Fitting an antibody to a helix and its neighbouring loops on a sulfur relay protein

How do you grip a surface where tyrosine rings and nonpolar side chains lie among charged groups and exposed backbone? Each polar contact must pay for the water it displaces, and each nonpolar one must fit the space available. That was the problem posed by this site on a Desulfococcus sulfur relay protein of the TusE/DsrC/DsvC family.

The target sequence was: MATIEFKGKEFDVDEDGFITDYKQWNQEWVEYVKEQEGIDELTDEHHLVVKVLQEYYEKNGIAPMVRVLSKLTKMKLKHIYELFPSGPGKGACKMAGLPKPTGCV

The starting antibody Fv was: VH: QVQLVQSEAEVKKPGSSVKVSCKASGGSFSRGVISWVRQAPGQGLEWMGGIVIRIDKANYAQKFQGRVTITADKSTSTAYMELSSLRSEDTAVYYCARQSESYDYYQARALEYWGQGTLVTVSS VL: DIQMTQSPSSLSASVGDRVTITCRASQSIDDFLNWYQQKPGKAPKLLIYAASKLQSGVPSRFSGSGSGTDFTLTISSLQPEDFATYYCQQSTELPWTFGQGTKVEIK

Co-folded model of the target and the binder:
């Protein structure tokens, strides 16, 4: 368990760098993960993926499987991997402030 | 192993409210998803709502929207369900149930752990 | 809301019988189907998740099959402790919904 500081904001993270206190999730967290992922600019498609992940988690308490995410976003699986170089788990779920996904990605 | 212990049975008058507690032990309370399921005498199971504790987000079945409030207190590892404007048809056993802590995507959406149930009787 | 319809509502069987209970969803729920056993005065107990996967500690005489809309719970050789009410439940979308239940009684 550690604390990350980015642009004047603090974030508590687990050993894999996932935020542990969701109340800390904000735009600076999104920017932090963008930089860690090497994403040049966040597009409307990036924001849609993050929003869909958050809405799904709010209802289900778990991240969707990748094929479910593909269906909900209406994006091909390959395109989701192009948007998030570390994949939907380590990239998109981390950016969305979800806990480290297990079994899916 | 997760254990859920609920508050004792209650007798209530029509128009009043009831708040049932569900104390959890074992597992990670803050990562839990706890549902409330009721069962009227001789009837089936009915999901009322649940809470994703990590993000403090409650979801309700439309039938109960406006009458039920589901909360969790991380400091005491206790979830609560409050049902207001009680009627005689609200007489039921109220269960809290927690989703599995499994990393299996399907198992994680199943209600693995159940409290013993709390009978709420609404009578004049 | 996804309606779950169980059949039959009750049945009588003898120890050793093969028992089959069906559950139909009003729309596809893929494999998001759970089965629970409930004895009088007790909380439900999870038997099967993902339509066909046995929960830890559940005897192998219980099995589940199906996908999409039509699902079956089978008890291959009924035992005295299996007399109970069985519920299917979908976990694909909120609100979670249960079948009406199937009461299995001793003949």
């Amino acid at each position: 368990m550690a604390t990350i500081e980015f642009k004047g904001k603090e974030f508590d993270v687990d050993e894999d760098g996932f935020i542990t206190d969701y109340k800390q999730w904000n735009q600076e967290w999104v920017e932090y993960v963008k930089e860690q992922e090497g994403i040049d600019e966040l597009t409307d498609e990036h924001h849609l993926v993050v929003k869909v992940l958050q809405e799904y988690y709010e209802k289900n308490g778990i991240a969707p499987m990748v094929r479910v995410l593909s269906k909900l976003t209406k994006m091909k699986l390959k395109h989701i991997y192009e948007l998030f170089p570390s994949g939907p788990g380590k990239g998109a779920c981390k950016m969305a402030g979800l806990p480290k996904p297990t079994g899916c990605v | 192993q997760v254990q859920l212990v609920q508050s004792e049975a209650e007798v209530k008058k029509p128009g009043s409210s009831v708040k049932v507690s569900c104390k959890a032990s074992g597992g990670s309370f803050s990562r839990g998803v706890i549902s409330w399921v009721r069962q009227a005498p001789g009837q089936g199971l009915e999901w009322m709502g649940g809470i994703v504790i990590r993000i403090d987000k409650a979801n309700y079945a439309q039938k109960f929207q406006g009458r039920v409030t589901i909360t969790a207190d991380k400091s005491t590892s206790t979830a609560y369900m409050e049902l207001s404007s009680l009627r005689s048809e609200d007489t039921a056993v109220y269960y809290c149930a927690r989703q599995s802590e499994s990393y299996d995507y399907y198992q994680a959406r199943a209600l693995e752990y159940w409290g013993q149930g709390t009978l709420v009787t609404v009578s004049s | 809301d996804i309606q779950m319809t169980q059949s039959p509502s009750s049945l009588s069987a003898s120890v050793g019988d093969r028992v089959t209970i069906t559950c139909r969803a009003s729309q596809s729920i893929d494999d998001f189907l759970n089965w629970y056993q409930q004895k009088p005065g007790k909380a439900p107990k999870l038997l099967i998740y993902a339509a066909s996967k046995l929960q830890s500690g559940v005897p192998s005489r219980f099995s589940g099959s199906g996908s999409g809309t039509d699902f079956t719970l089978t008890i291959s050789s009924l035992q005295p402790e299996d007399f109970a009410t069985y519920y299917c439940q979908q976990s694909t979308e909120l609100p979670w919904t249960f079948g009406q239940g199937t009461k299995v009684e001793i003949k």

All structures and binding outcomes here were computed, and none was measured. HC and LC mark the antibody's heavy and light chains, each numbered sequentially, and residues without those labels belong to the target.

At the outset, HC CDR-H2 lay against a helix carrying Tyr57 and Glu58 and reached the loops around Ile19 and Pro99. CDR-H3 covered Tyr56, Asn60 and the loop from Ile62 onward, while LC CDR-L3 touched Lys59. Each variant was made from, and compared with, the best design so far, which I will call the working design.

The binder with HC p.Arg109Tyr was predicted to be comparable to the starting design. This CDR-H3 arginine had hydrogen-bonded to Tyr56 and Asn60. Tyrosine kept the Tyr56 bond and packed against Tyr56 and Ile62. Nearby, HC Ala108 gained contact with Ile62, while HC Tyr105 lost its bond to Tyr56. Gains and losses apparently cancelled, and arginine stayed.

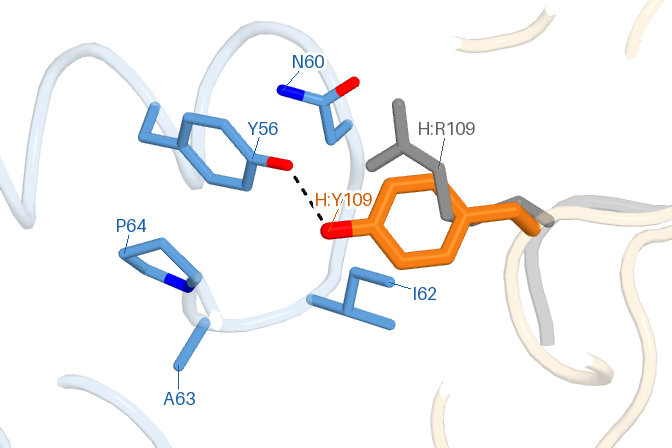
HC p.Arg109Tyr beside Tyr56, Asn60 and Ile62, with the old side chain gray, the new one orange and target residues blue. Dashes in these pictures mark polar contacts in a single prediction; some don't hold up in repeat predictions, and the text doesn't count them.

With HC p.Arg54Ala, predicted binding suffered badly. From CDR-H2, arginine had bonded to the backbone of Ile19 and Gly97 and rested against Leu98 and Pro99. The alanine variant could not be placed reliably on the target, probably because a methyl group cannot span that distance.

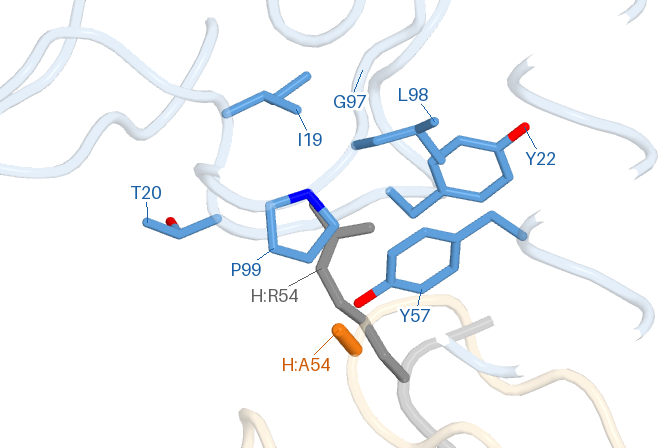
HC p.Arg54Ala with Ile19, Gly97, Leu98 and Pro99.

For HC p.Arg109Met, predicted affinity was higher. Methionine gave up the hydrogen bonds to Tyr56 and Asn60 and lay against Asn60 and Ile62. A flexible, uncharged chain may settle here more easily than either a charged group or a rigid ring. This became the working design.

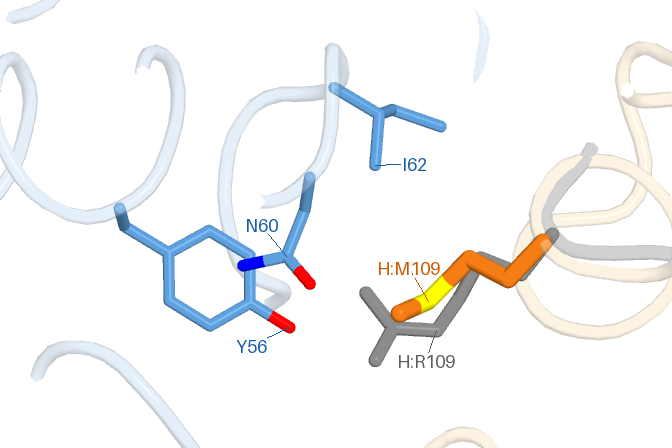
HC p.Arg109Met with Tyr56, Asn60 and Ile62.

The combination HC p.Tyr103Glu + p.Tyr105Glu gave a weaker predicted binder. Within CDR-H3, HC Glu103 still touched Thr102, as tyrosine had. HC Glu105 retained the Tyr56 bond and contact with Pro64 and Met65, and added packing against Tyr56 and a bond to the Met65 backbone, but lost Ile62. Shedding water from carboxylates may have cost too much, though neither replacement could be blamed individually.

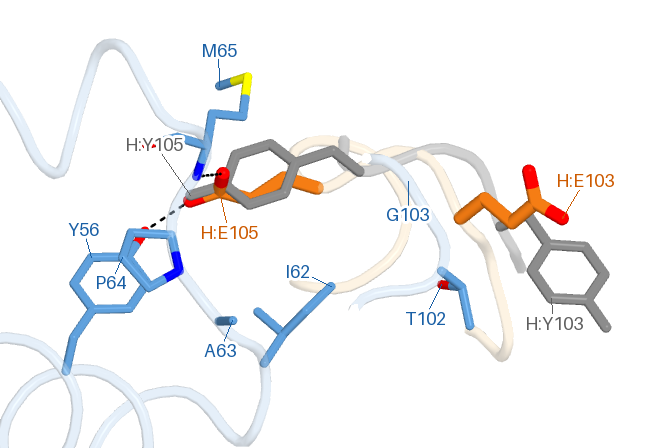
HC p.Tyr103Glu + p.Tyr105Glu with Tyr56, Ile62, Pro64, Met65 and Thr102.

Under HC p.Ile55Tyr + p.Tyr105Lys, modelled binding fell sharply. The CDR-H2 isoleucine had nestled against Tyr22, Tyr57 and Glu58, and the tyrosine had covered Ile62, Pro64 and Met65. No dependable complex emerged. Crowding at the first position, charge at the second, or both could have been responsible.

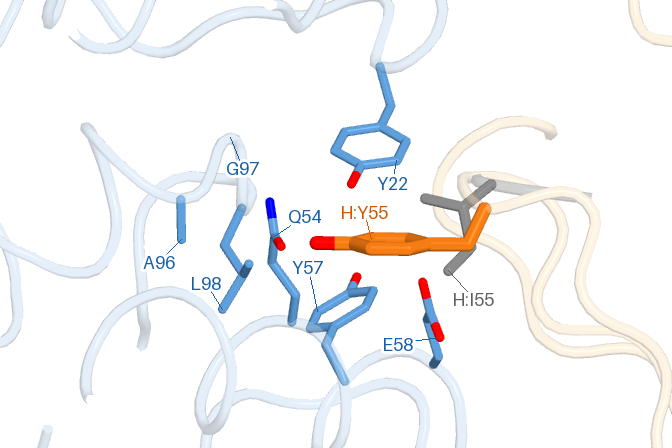
HC p.Ile55Tyr with Tyr22, Tyr57 and Glu58.

Predicted affinity with HC p.Tyr105Phe was similar to that of the working design. Removing the hydroxyl removed the bond to Tyr56, but the ring packed against that residue as well as Ile62, Pro64 and Met65. The ring therefore seemed to matter more than the hydrogen bond. Tyrosine was retained.

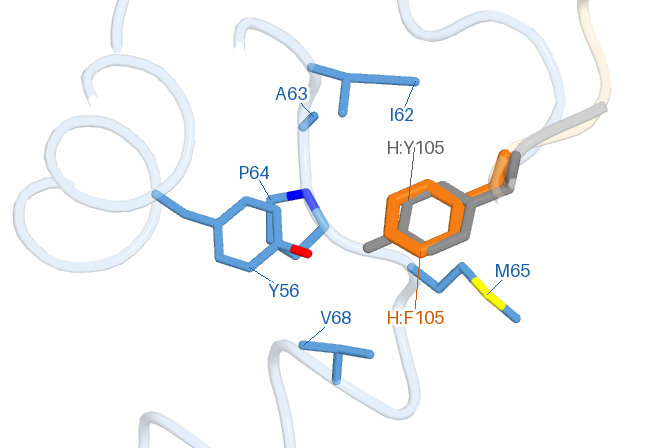
HC p.Tyr105Phe with Tyr56, Ile62, Pro64 and Met65.

The binder carrying HC p.Val33Ile + p.Asn59Ala was predicted to be much weaker. The CDR-H1 valine had sat against Gly61, and the CDR-H2 asparagine had bonded to the Glu58 backbone. The variant found no convincing binding position. Extra bulk against glycine and a missing hydrogen bond were both plausible causes, and this pairing could not separate them.

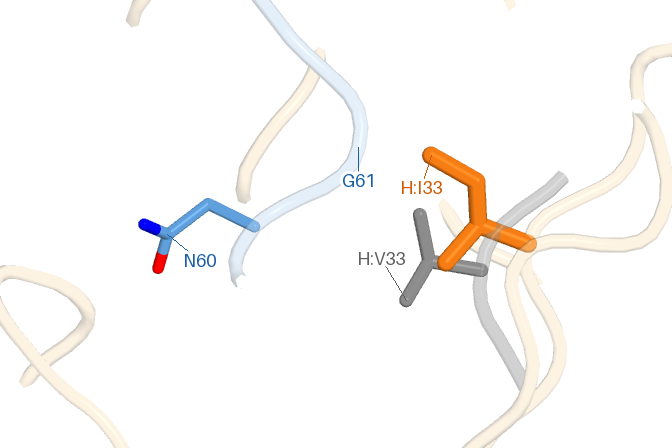
HC p.Val33Ile with Asn60 and Gly61.

With HC p.Lys57Gln + p.Ser102Gly, computed binding declined. In CDR-H2, glutamine touched Glu58 as lysine had. In CDR-H3, serine had only grazed Thr102, and glycine made no lasting contact, while HC Met109 lost its hold on Ile62. Glycine may have loosened the loop, but these modest contact changes did not establish a cause.

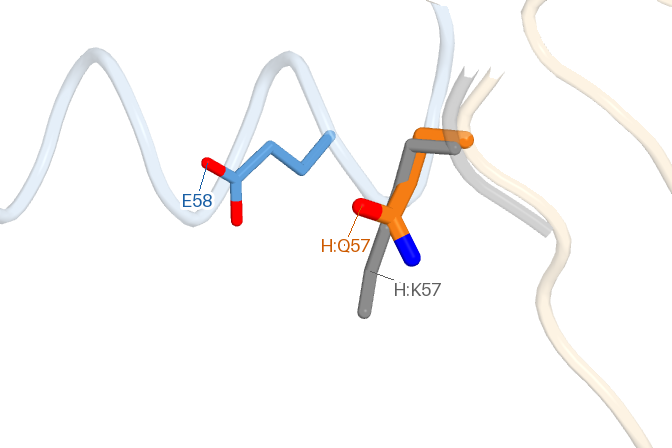
HC p.Lys57Gln beside Glu58.

For LC p.Leu94Met, predicted affinity was far lower. Both the old and the new CDR-L3 side chains lay against Lys59, so the contacts did not explain a loss this large. Leucine stayed.

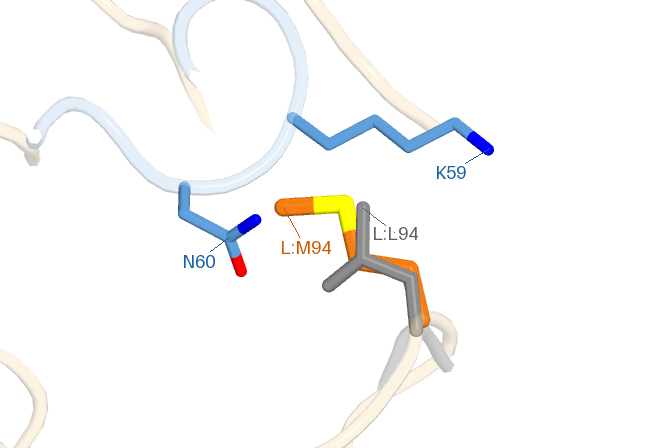
LC p.Leu94Met with Lys59 and Asn60.

HC p.Val52Leu made a much weaker predicted binder. This CDR-H2 valine had fitted against Tyr57 and Gly61, whereas leucine yielded no trustworthy complex. Because glycine has no side chain, a partner can approach its backbone closely, and there was probably little room for something longer than valine.

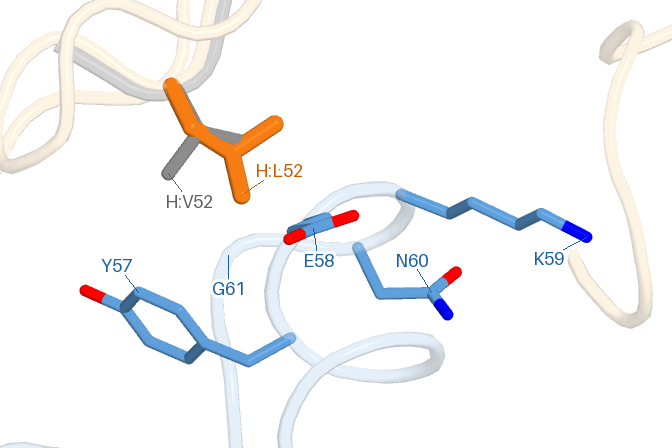
HC p.Val52Leu, laid onto the earlier design's pose, with Tyr57 and Gly61.

On introducing HC p.Tyr105Asp, predicted binding suffered. Aspartate preserved the tyrosine's contacts, packed against Tyr56 and bonded to the Met65 backbone, and HC Met109 also reached Tyr56. Yet HC Arg54 lost its bonds to Ile19 and Gly97 and its contact with Leu98. A short, charged group on this largely nonpolar patch may have shifted the whole antibody.

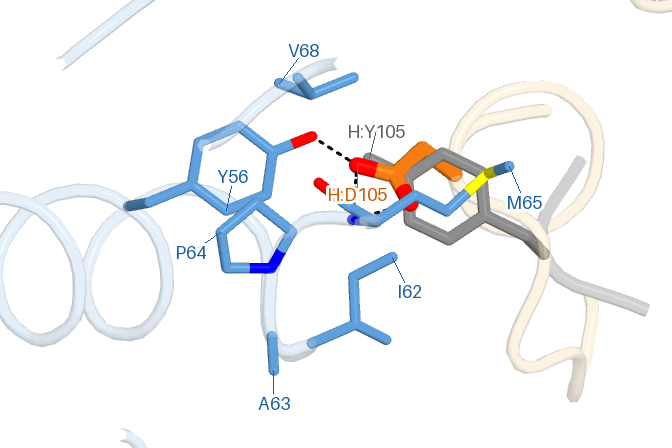
HC p.Tyr105Asp with Tyr56, Ile62, Pro64 and Met65.

Modelled affinity for HC p.Arg54Val + LC p.Leu94Tyr was far lower. These replacements removed the arginine reaching Ile19 and Gly97 and the leucine beside Lys59, and no reliable arrangement was found. Both positions had already proved sensitive on their own, so either could have accounted for the loss.

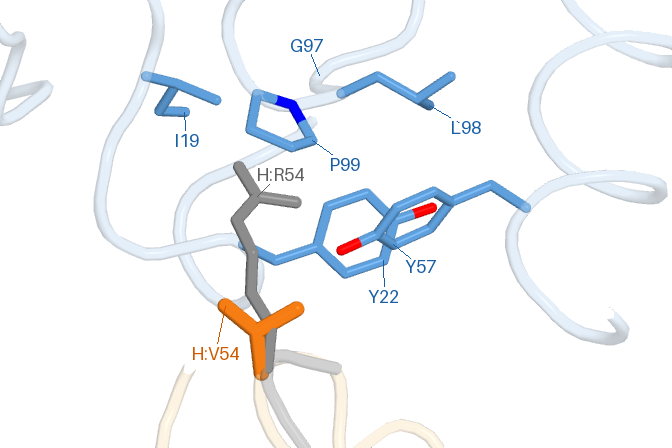
HC p.Arg54Val, laid onto the earlier design's pose, with Ile19, Gly97, Leu98 and Pro99.

The binder with HC p.Tyr105Val was predicted to be weaker. Valine still touched Ile62 and Met65 but lost Tyr56 and Pro64, and a new salt bridge between LC Asp30 and Lys71 did not compensate. Being nonpolar was apparently insufficient here without the breadth of a ring.

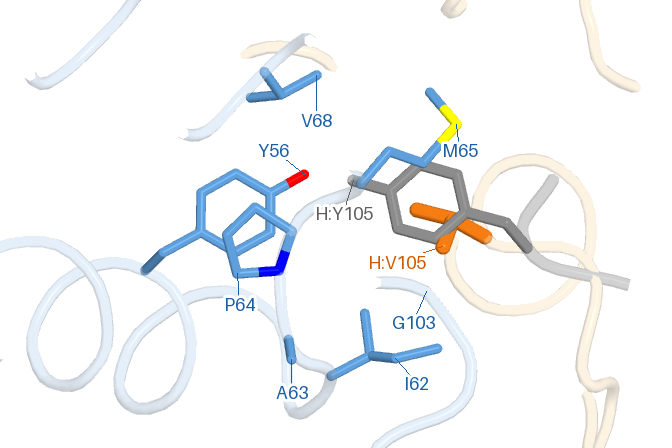
HC p.Tyr105Val with Tyr56, Ile62, Pro64 and Met65.

With HC p.Arg54Phe, predicted binding improved. Phenylalanine surrendered arginine's backbone hydrogen bonds, kept Leu98 and Pro99, and added Thr20, Tyr22 and Tyr57. HC Arg31 also came against Pro99, although HC Met109 lost Ile62. Set beside the alanine result, this suggested a hollow that needed filling, whose aromatic and aliphatic lining suited a ring better than a charge. This became the working design.

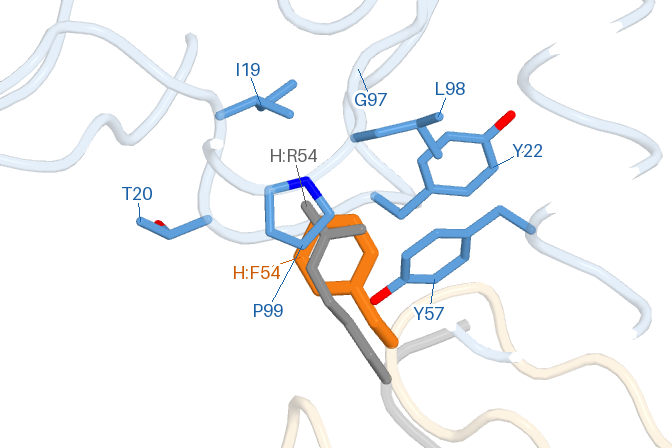
HC p.Arg54Phe among Thr20, Tyr22, Tyr57, Leu98 and Pro99.

For HC p.Lys57Val, predicted affinity was similar. Valine rested against Glu58 just as lysine had, suggesting that the positive charge contributed little despite the neighbouring acid. The replacement was not carried forward.

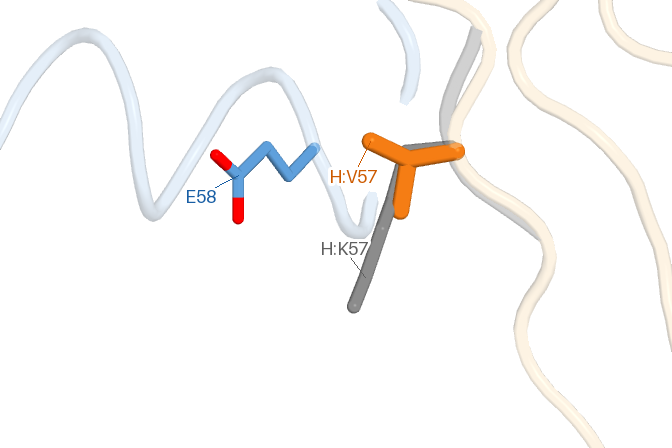
HC p.Lys57Val beside Glu58.

The pair HC p.Arg31Tyr + p.Ile55Val produced a stronger predicted binder. In CDR-H1, tyrosine took over arginine's contact with Pro99, while the smaller valine kept isoleucine's contacts with Tyr22, Tyr57 and Glu58. Aromatic rings often stack well on proline, and valine may have eased the fit beside HC Phe54, but neither was tested alone. Both entered the working design.

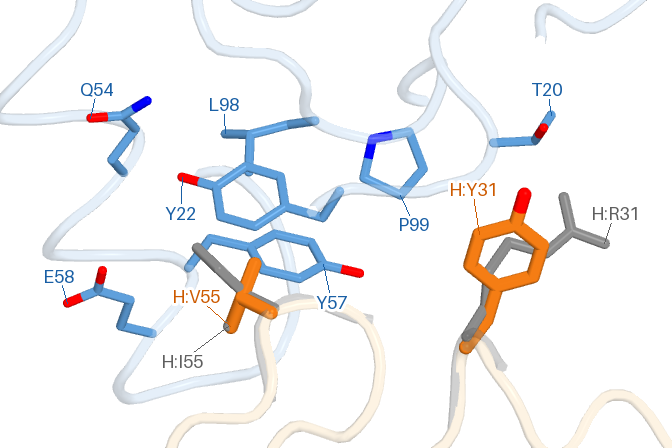
HC p.Arg31Tyr + p.Ile55Val with Tyr22, Tyr57, Glu58 and Pro99.

With HC p.Phe54Ser, modelled binding dropped steeply. Serine formed a hydrogen bond to Tyr57, and HC Asn59 gained contact with Lys59, but the ring's packing across Thr20, Tyr22, Tyr57, Leu98 and Pro99 disappeared. As with alanine, a small side chain probably left the hollow empty. Phenylalanine stayed.

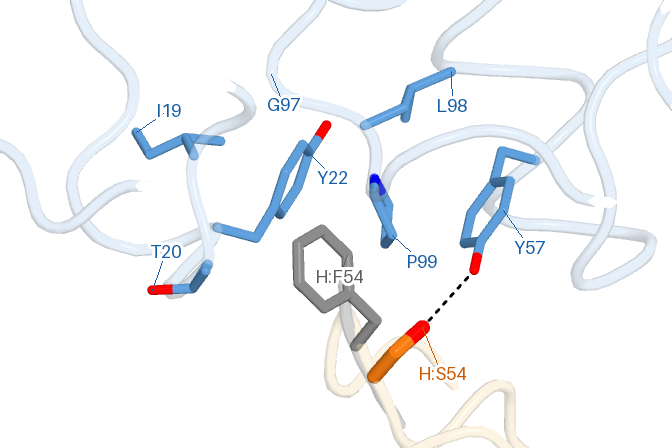
HC p.Phe54Ser with Thr20, Tyr22, Tyr57, Leu98 and Pro99.

The best design overall thus carried HC p.Arg31Tyr + p.Arg54Phe + p.Ile55Val + p.Arg109Met. It was predicted to bind far better than the starting antibody, with a confidently modelled interface.

Its sequence was: VH: QVQLVQSEAEVKKPGSSVKVSCKASGGSFSYGVISWVRQAPGQGLEWMGGIVIFVDKANYAQKFQGRVTITADKSTSTAYMELSSLRSEDTAVYYCARQSESYDYYQAMALEYWGQGTLVTVSS VL: DIQMTQSPSSLSASVGDRVTITCRASQSIDDFLNWYQQKPGKAPKLLIYAASKLQSGVPSRFSGSGSGTDFTLTISSLQPEDFATYYCQQSTELPWTFGQGTKVEIK

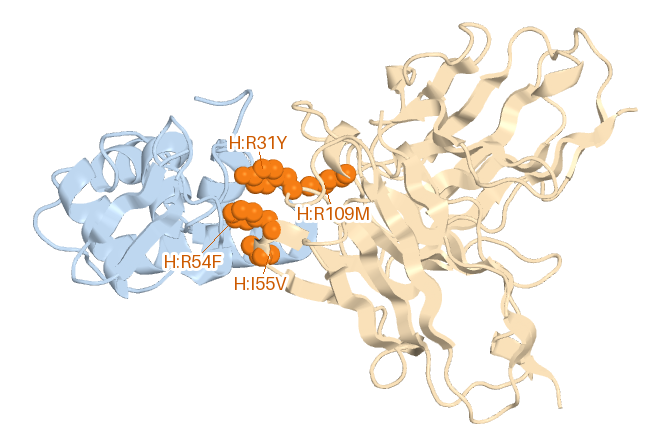
The final complex, with the target pale blue, the binder pale orange and side chains that differ from the start as orange spheres.

So what did this target want? The predictions favored shaped, uncharged packing over additional hydrogen bonds. They favored a large aromatic side chain at HC 54, between Tyr22, Tyr57, Leu98 and Pro99, and a tyrosine or phenylalanine at HC 105, across Tyr56, Ile62, Pro64 and Met65. Methionine suited HC 109, beside Tyr56 and Asn60, and tyrosine at HC 31 with valine at HC 55 was favored as a pair.

Around those positions, the best model kept compact valines at HC 33 and HC 52 against Gly61, leucine at LC 94 against Lys59, and HC Tyr103 against Thr102. HC Asn59 and HC Gln99 bonded to the backbone of Glu58 and Asn60, while HC 57 tolerated either lysine or valine. The predictions argued against small side chains at HC 54, acidic or small ones at HC 105, and even seemingly mild changes such as leucine at HC 52 or methionine at LC 94.